# Design review: a minibinder against Aspergillus stress response regulator protein 1

The starting design was a 64-residue minibinder that lay with its second and third helices against stress response regulator protein 1 from Aspergillus. All structures and outcomes described here were predicted by computation, and none was measured in an experiment.

Target sequence, possibly a single domain of the protein: MQLLFVENNLAVQKLCHRIGQKLGCEVVVIGSGTAALDHLAMAPTLPHIIFIKTSLPGLSGYELVRIIRTQPPFCNDPQLQSIPLIGLTASASGTNLSRERATGYNDFLRVPLRVSTVGETIGHWSHRQIMGPADVPAWQMKAWHRHHRGPRSRL

Starting binder sequence: MESIVEIFKRLIDKIRDYISEEEYRFLELLLKVLKDSKSPKARIRARNILRRSIDWLIDKFGLQ

In silico complex, binder last:
């Protein structure tokens, strides 16, 4: 299981690595949206799940997801389109994101990241993560609010 | 021979004026991966994405 985190804060990057170690996952951490796009274009294999800080400096997490979902060549990569995109947000009211800004994400996690909540997210999205590269894009789900699973006070 | 690389390069040139600088940059990045990557998986993935992206763009803009 490979996790990709797009996170610019160095302390949070170290936390991402520790969480992956505790979950027995391979972890890639990339510090910017632009570098994440380069990685996704060049990589021989794709991650199983992508966690994206929504408030990245420069190319924001919302802009990164929009590019992945709507712009060639990313939108023409059916394997990439089947990968869950999980927004990392500090906002207590993540459900109040505009529909435009929430479009394309599959789910959101509130920071700070915890081994338990990352593990639950992986469990939820990985059971049928590859349904067919072109058949059912995961980003078409209502990602701007979380489906109720585990802790009930998500927002 | 890099005949497939030359074909994709010609096709990218055909659509150049219809796509953004950013879109062009990523298509050229994929072309570089197809040409230069030592990973067969990366080359195969780049080829497939290039084919799909160029076909999609040609269709979108009504080109031939």
């Amino acid at each position: 299981m490979q996790l990709l985190f797009v996170e610019n804060n160095l302390a949070v990057q170290k936390l991402c690595h520790r969480i992956g170690q505790k979950l027995g996952c391979e972890v890639v951490v990339i510090g910017s949206g632009t570098a994440a796009l380069d990685h996704l274009a060049m990589a021989p294999t794709l991650p199983h799940i992508i966690f994206i800080k929504t408030s990245l400096p420069g190319l924001s997490g919302y802009e990164l997801v929009r590019i992945i979902r709507t712009q060639p060549p990313f939108c023409n990569d059916p394997q990439l389109q089947s990968i869950p995109l999980i927004g990392l947000t500090a906002s207590a009211s993540g459900t109040n994101l505009s529909r435009e800004r929430a479009t394309g994400y599959n789910d959101f996690l509130r920071v700070p990241l915890r081994v338990s909540t990352v593990g639950e997210t992986i469990g939820h999205w990985s059971h049928r993560q590859i349904m067919g590269p072109a058949d059912v894009p995961a980003w078409q789900m209502k990602a701007w609010h979380r489906h109720h699973r585990g802790p009930r006070s998500r927002l | 021979m890099e005949s497939i690389v030359e074909i994709f390069k010609r096709l990218i040139d055909k659509i150049r004026d219809y796509i953004s600088e950013e879109e062009y940059r990523f298509l050229e990045l994929l072309l570089k991966v197809l040409k230069d990557s030592k990973s067969p998986k990366a080359r195969i993935r780049a080829r497939n994405i290039l084919r799909r992206s160029i076909d999609w763009l040609i269709d979108k803009f009504g080109l031939q």

The site comprised two stretches of the target, Leu37 to Leu46 and Gln71 to Pro78, each part helix and part loop. Binder helix 2 presented a hydrophobic face of Phe26, Leu29, Leu30 and Val33, with Phe26 bridging the stretches at target Leu37, Pro73 and Phe74. On binder helix 3, Arg45 reached both the backbone of the first stretch and target Asp77. Farther along that helix, Ile49, Arg52, Ser53, Trp56 and Leu57 followed the proline-rich second stretch.

Each step was made on the reference, meaning the best design up to that point, and was judged against it.

## 1. Ser39→Val

Ser39→Val, in a binder loop, gave a far poorer predicted binder than the starting design. Serine had only grazed target Pro44, and the valine variant could not be placed on the target with confidence. So slight a contact did not explain the result. One possibility is that the loop needed a small polar residue to hold its shape.

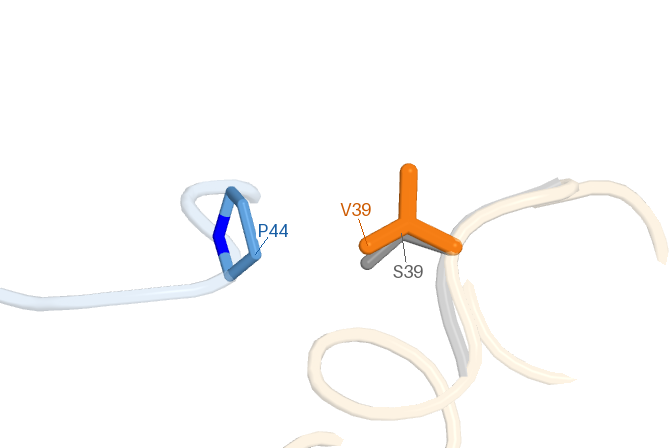
Binder Ser39→Val near target Pro44, overlaid on the earlier pose, with the old side chain in gray, the new one in orange and target residues in blue. Each close-up shows one of several predicted models, with close polar atoms joined by dashes; a bond that most other predictions lack is treated as absent in the text.

## 2. Leu29→Lys

With Leu29→Lys in helix 2, predicted affinity decreased sharply. Leucine had rested against target Asp38 and Met42, whereas lysine kept only Met42 and formed no salt bridge with the aspartate. Target Ala41 also lost its packing with binder Leu30 and its backbone hydrogen bond with binder Arg45. This spot probably suited a compact hydrophobic group better than a flexible charged one, despite the nearby acid.

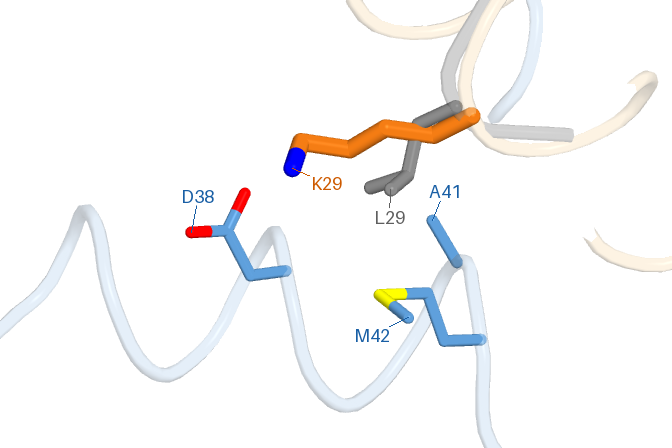
Binder Leu29→Lys with target Asp38, Ala41 and Met42.

## 3. Glu23→Pro and Ser53→His

The variant combining Glu23→Pro in helix 2 with Ser53→His in helix 3 scored far below the reference. Glu23 had lain against target Pro72, while Ser53 had fitted against target Pro73 and Asn76 and hydrogen-bonded to the latter. No reliable binding arrangement emerged afterwards. Proline may have disturbed the helix, or histidine may have crowded a small space, but the two effects could not be separated.

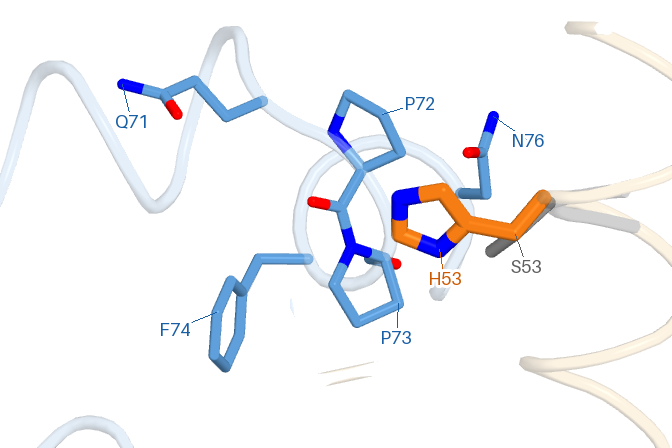
Binder Ser53→His on the earlier pose, with target Pro72, Pro73 and Asn76 among the residues drawn.

## 4. Ile49→Glu

Ile49→Glu, in helix 3, was predicted to destabilize the complex severely. Isoleucine had contacted target Pro73 and Asp77, and with glutamate the binder's position became uncertain. The likely cause was a negative charge placed beside Asp77, where it would repel the aspartate and might compete for binder Arg45.

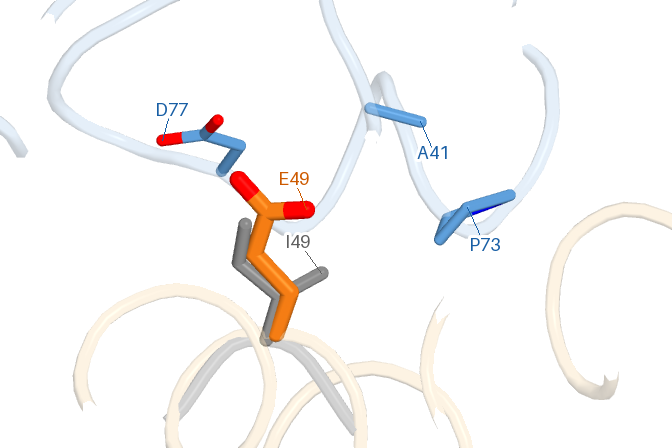
Binder Ile49→Glu laid over the earlier pose, beside target Ala41, Pro73 and Asp77.

## 5. Arg45→Ile and Arg52→Leu

Replacing two helix 3 arginines, through Arg45→Ile and Arg52→Leu, produced a much poorer predicted binder. Arg45 had hydrogen-bonded to the backbone of target Leu40, Ala41 and Ala43, leaned on Leu46 and formed a salt bridge with Asp77. Arg52 had lain along target Asn76 and Pro78. The variant had no dependable pose. Isoleucine could not supply the polar bonds of Arg45, although this pair alone did not show which substitution mattered.

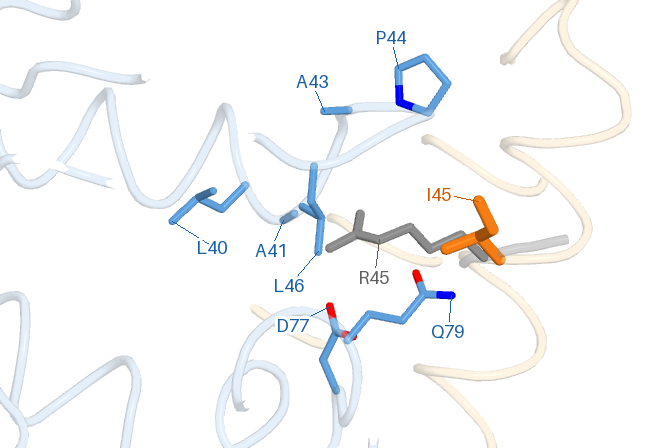
Binder Arg45→Ile on the earlier pose, with target residues including Leu40, Ala41, Ala43, Leu46 and Asp77.

## 6. Arg25→His

Predicted affinity was essentially unchanged by Arg25→His in helix 2, and the starting design remained the reference. The salt bridge from arginine to target Asp38 gave way to a hydrogen bond from histidine to the same residue. This suggested that a hydrogen-bonding partner served Asp38 about as well as a full positive charge.

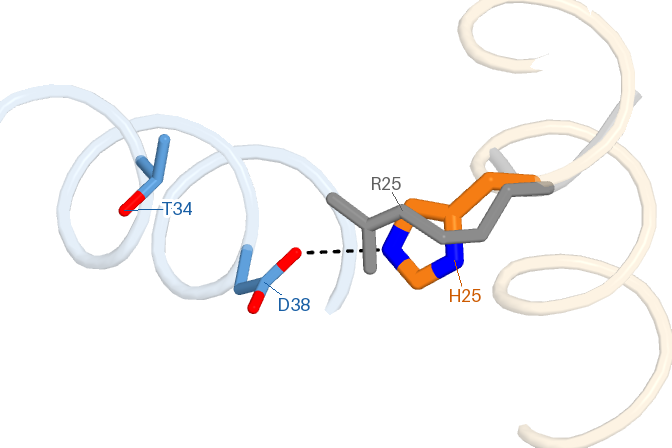
Binder Arg25→His with target Thr34 and Asp38.

## 7. Glu23→Tyr

Glu23→Tyr scored far below the reference. The glutamate's only contact had been with target Pro72, and the tyrosine variant found no well-defined placement. Aromatic rings often stack well on proline, but no such benefit appeared here. The contacts left the size of the loss unexplained.

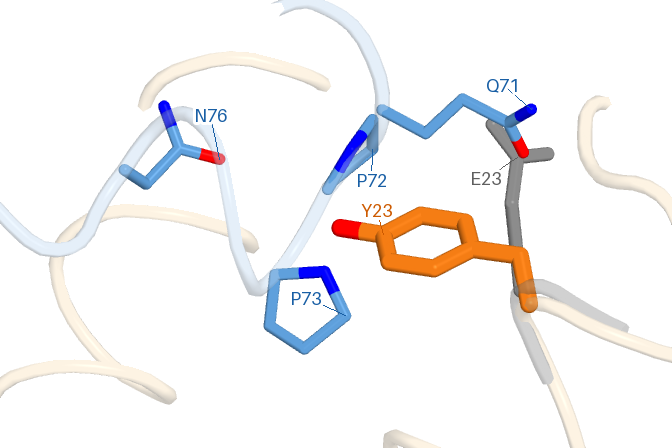
Binder Glu23→Tyr superimposed on the earlier pose, near target Gln71, Pro72, Pro73 and Asn76.

## 8. Leu29→Val and Ser53→His

Together, Leu29→Val and Ser53→His were predicted to destabilize the complex greatly. The resulting pose was too uncertain to show new contacts. Valine is shorter than leucine and less suited to helices, so it may have fallen short of target Asp38 and Met42. Histidine may not have fitted where serine met target Pro73 and Asn76. It had now appeared in two poorly scoring pairs, which cast suspicion on it without isolating its effect.

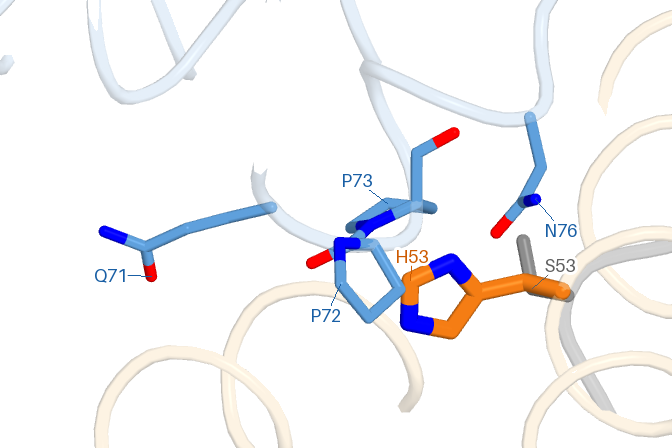
Binder Ser53→His set on the earlier pose, alongside target Gln71, Pro72, Pro73 and Asn76.

## 9. Val33→Glu and Arg45→Met

A large decrease in predicted affinity followed Val33→Glu in helix 2 and Arg45→Met in helix 3. Val33 had made a hydrophobic contact with target Met42, a role for which a carboxylate is ill suited. Methionine kept much of arginine's length but lacked the group that had bonded to the target backbone and Asp77. No trustworthy pose was obtained, and either substitution could have been responsible.

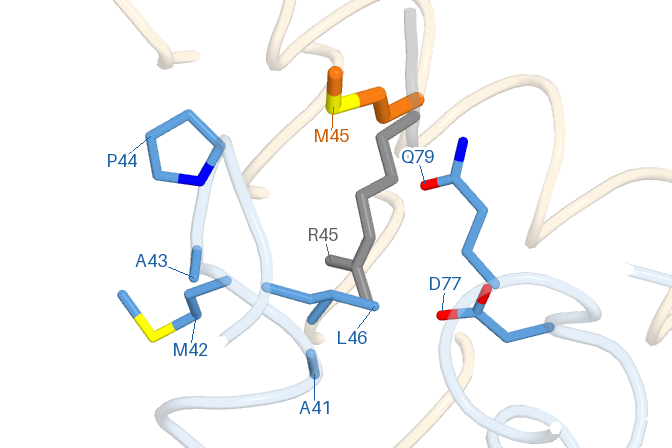
Binder Arg45→Met overlaid on the earlier pose, with target residues including Ala41, Met42, Ala43, Leu46 and Asp77.

## 10. Arg45→Ile

On its own, Arg45→Ile made the design a far poorer predicted binder. Without the arginine's backbone hydrogen bonds and its salt bridge to target Asp77, the binder could no longer be positioned reliably. This substitution was therefore sufficient for a loss like that in step 5, leaving the effect of Arg52→Leu unknown. Arginine's long reach and multiple hydrogen-bond donors probably let it anchor the binder to both stretches of the site.

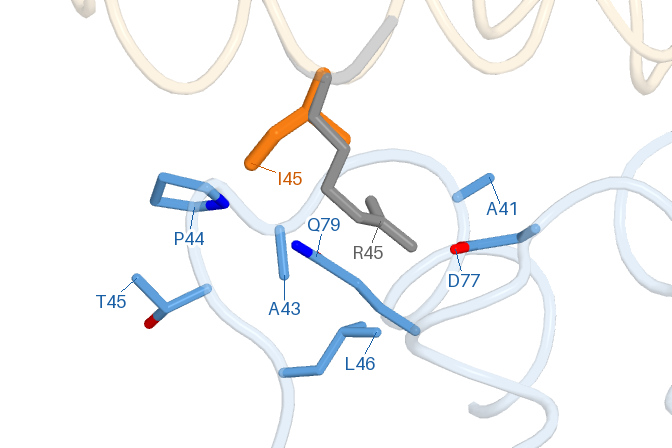
Binder Arg45→Ile placed on the earlier pose, among target residues including Ala41, Ala43, Leu46 and Asp77.

## 11. Glu23→His

Under Glu23→His, predicted affinity decreased steeply. As with tyrosine, replacing the glutamate beside target Pro72 left no convincing pose. Both rings may have been too bulky, or the negative charge may have helped the binder's own helix, but the single contact could not settle the matter.

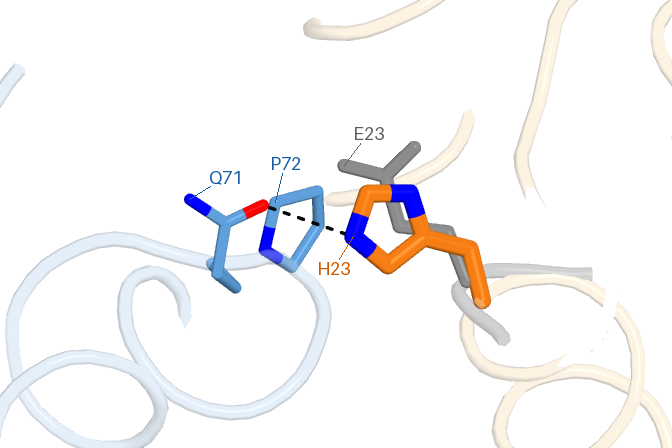
Binder Glu23→His with target Gln71 and Pro72.

## 12. Glu23→Gln and Leu30→Ser

The helix 2 pair Glu23→Gln and Leu30→Ser scored far below the reference. Gln23 traded contact with target Pro72 for a hydrogen bond to target Gln71. Leu30 had spanned target Ala41 and Pro73, whereas serine scarcely reached Pro73. Binder Arg45 also lost its bond to the Ala41 backbone, and binder Trp56 its contact with target Asn76. Reduced hydrophobic packing was a plausible cause, though removing the charge at position 23 may also have counted.

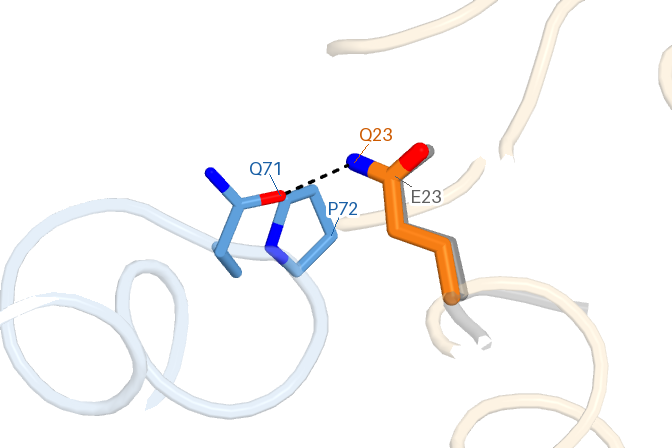
Binder Glu23→Gln next to target Gln71 and Pro72.

## 13. Leu57→Phe

Leu57→Phe, in helix 3, was predicted to destabilize the complex strongly. Phenylalanine lay against target Pro72 as leucine had, while binder Ser53 stopped packing against target Asn76. The larger ring may have shifted the helix, but so small a change in contacts did not account for the result.

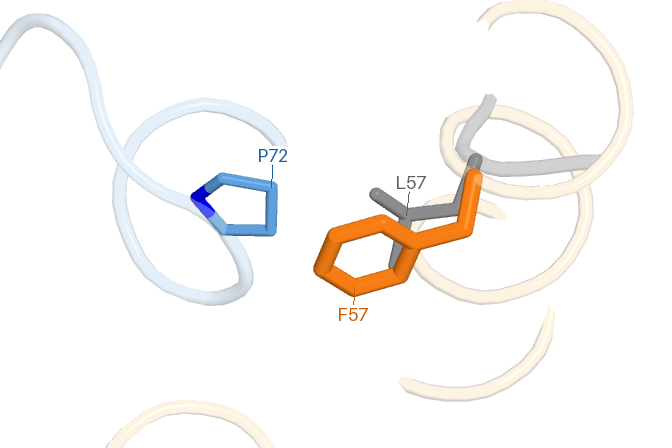
Binder Leu57→Phe with target Pro72.

## 14. Ile49→Leu

Ile49→Leu gave a better predicted binder, which became the reference. Leucine kept the contact with target Asp77 and gave up the one with Pro73, while binder Lys41 gained a contact with target Pro44. Binder Ser53 again lost its packing against target Asn76, so that loss alone was unlikely to explain step 13. Leucine branches farther from the backbone than isoleucine and favors helices more, which may have let helix 3 settle better.

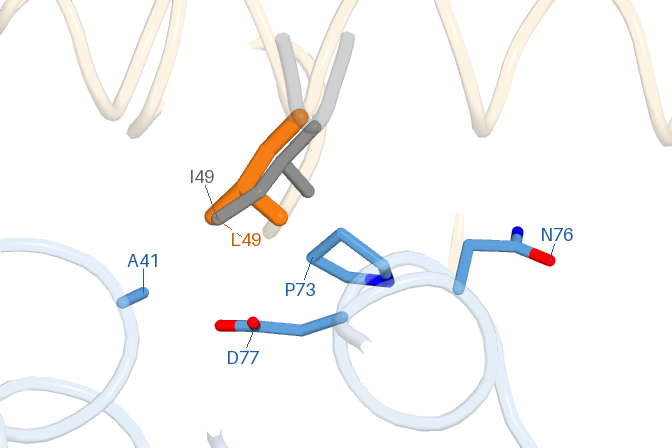
Binder Ile49→Leu with target Ala41, Pro73, Asn76 and Asp77.

## 15. Leu49→His and Leu57→Trp

Made on the new reference, Leu49→His and Leu57→Trp greatly decreased predicted affinity and were not kept. The leucines had contacted target Asp77 and Pro72 respectively, and the variant's placement was unresolved. Tryptophan was a reasonable suspect, given the result with phenylalanine at that position, but histidine was never tested alone at position 49.

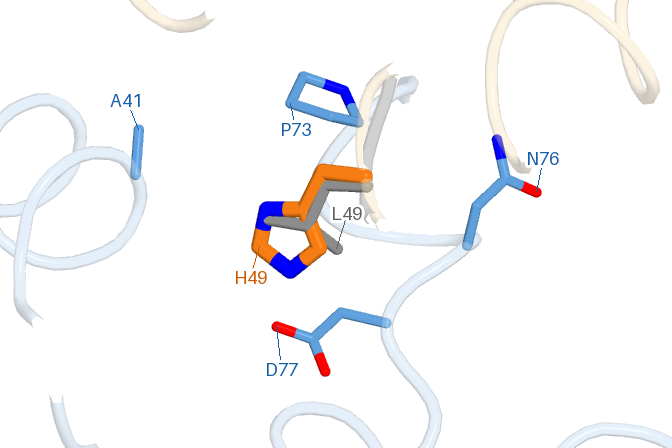
Binder Leu49→His laid onto the earlier pose, near target Ala41, Pro73, Asn76 and Asp77.

## 16. Arg25→Tyr and Leu49→Asn

With Arg25→Tyr and Leu49→Asn, predicted affinity increased over the Leu49 reference, and both substitutions were kept. Tyr25 replaced the salt bridge to target Asp38 with a hydrogen bond and packing against that residue. Asn49 stayed in contact with target Asp77 and added a hydrogen bond to it. Each aspartate thus had a neutral, closely fitting donor, in contrast to the acid tried in step 4. That may explain the gain, although neither substitution could be credited separately.

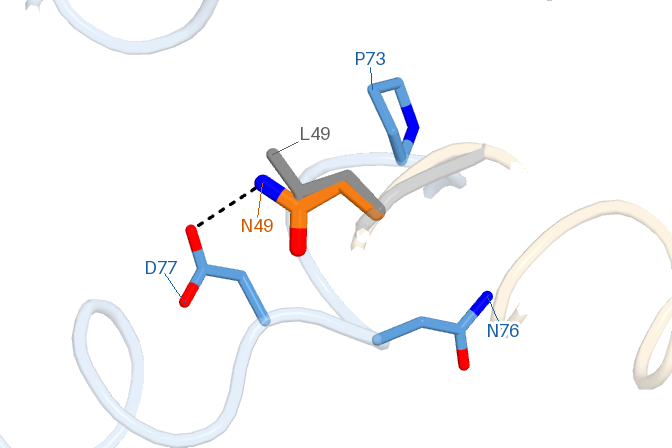
Binder Leu49→Asn with target Pro73, Asn76 and Asp77, the earlier binder overlaid on the new pose.

## The resulting design and what the target favored

The best design came from step 16 and scored far above the start, with a confidently predicted interface. Its net substitutions were Arg25→Tyr and Ile49→Asn, the latter reached by way of leucine.

Final binder sequence: MESIVEIFKRLIDKIRDYISEEEYYFLELLLKVLKDSKSPKARIRARNNLRRSIDWLIDKFGLQ

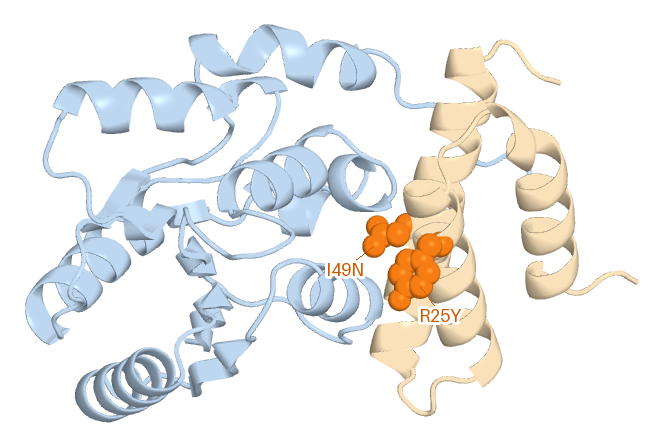
The whole final complex, with the target in pale blue, the binder in pale orange and the substituted side chains, Tyr25 and Asn49, as orange spheres.

The predictions favored arginine at binder position 45, linking target Asp77 to the backbone of Leu40 and Ala43. Its bond to Ala41 was absent from the final design and so appeared dispensable. Facing target Asp38 and Asp77, the best combination was a pair of neutral hydrogen-bond donors, Tyr25 and Asn49. Arginine and histidine performed similarly at position 25, and leucine was preferred to isoleucine at 49.

The favored designs also kept a hydrophobic face on helix 2, formed by Phe26, Leu29, Leu30 and Val33. The evidence was most direct for Leu29, since Leu30 and Val33 changed only in pairs and Phe26 was never varied. Along the target's proline-rich stretch, they retained binder Glu23, Arg52, a small Ser53, the untested Trp56 and an aliphatic Leu57.

The predictions argued against a hydrophobic replacement for binder Arg45, glutamate at 49, lysine at 29, valine at loop position 39, and aromatic rings at 23 or 57. With less certainty, they also disfavored histidine at 53 and polar residues at 30 or 33.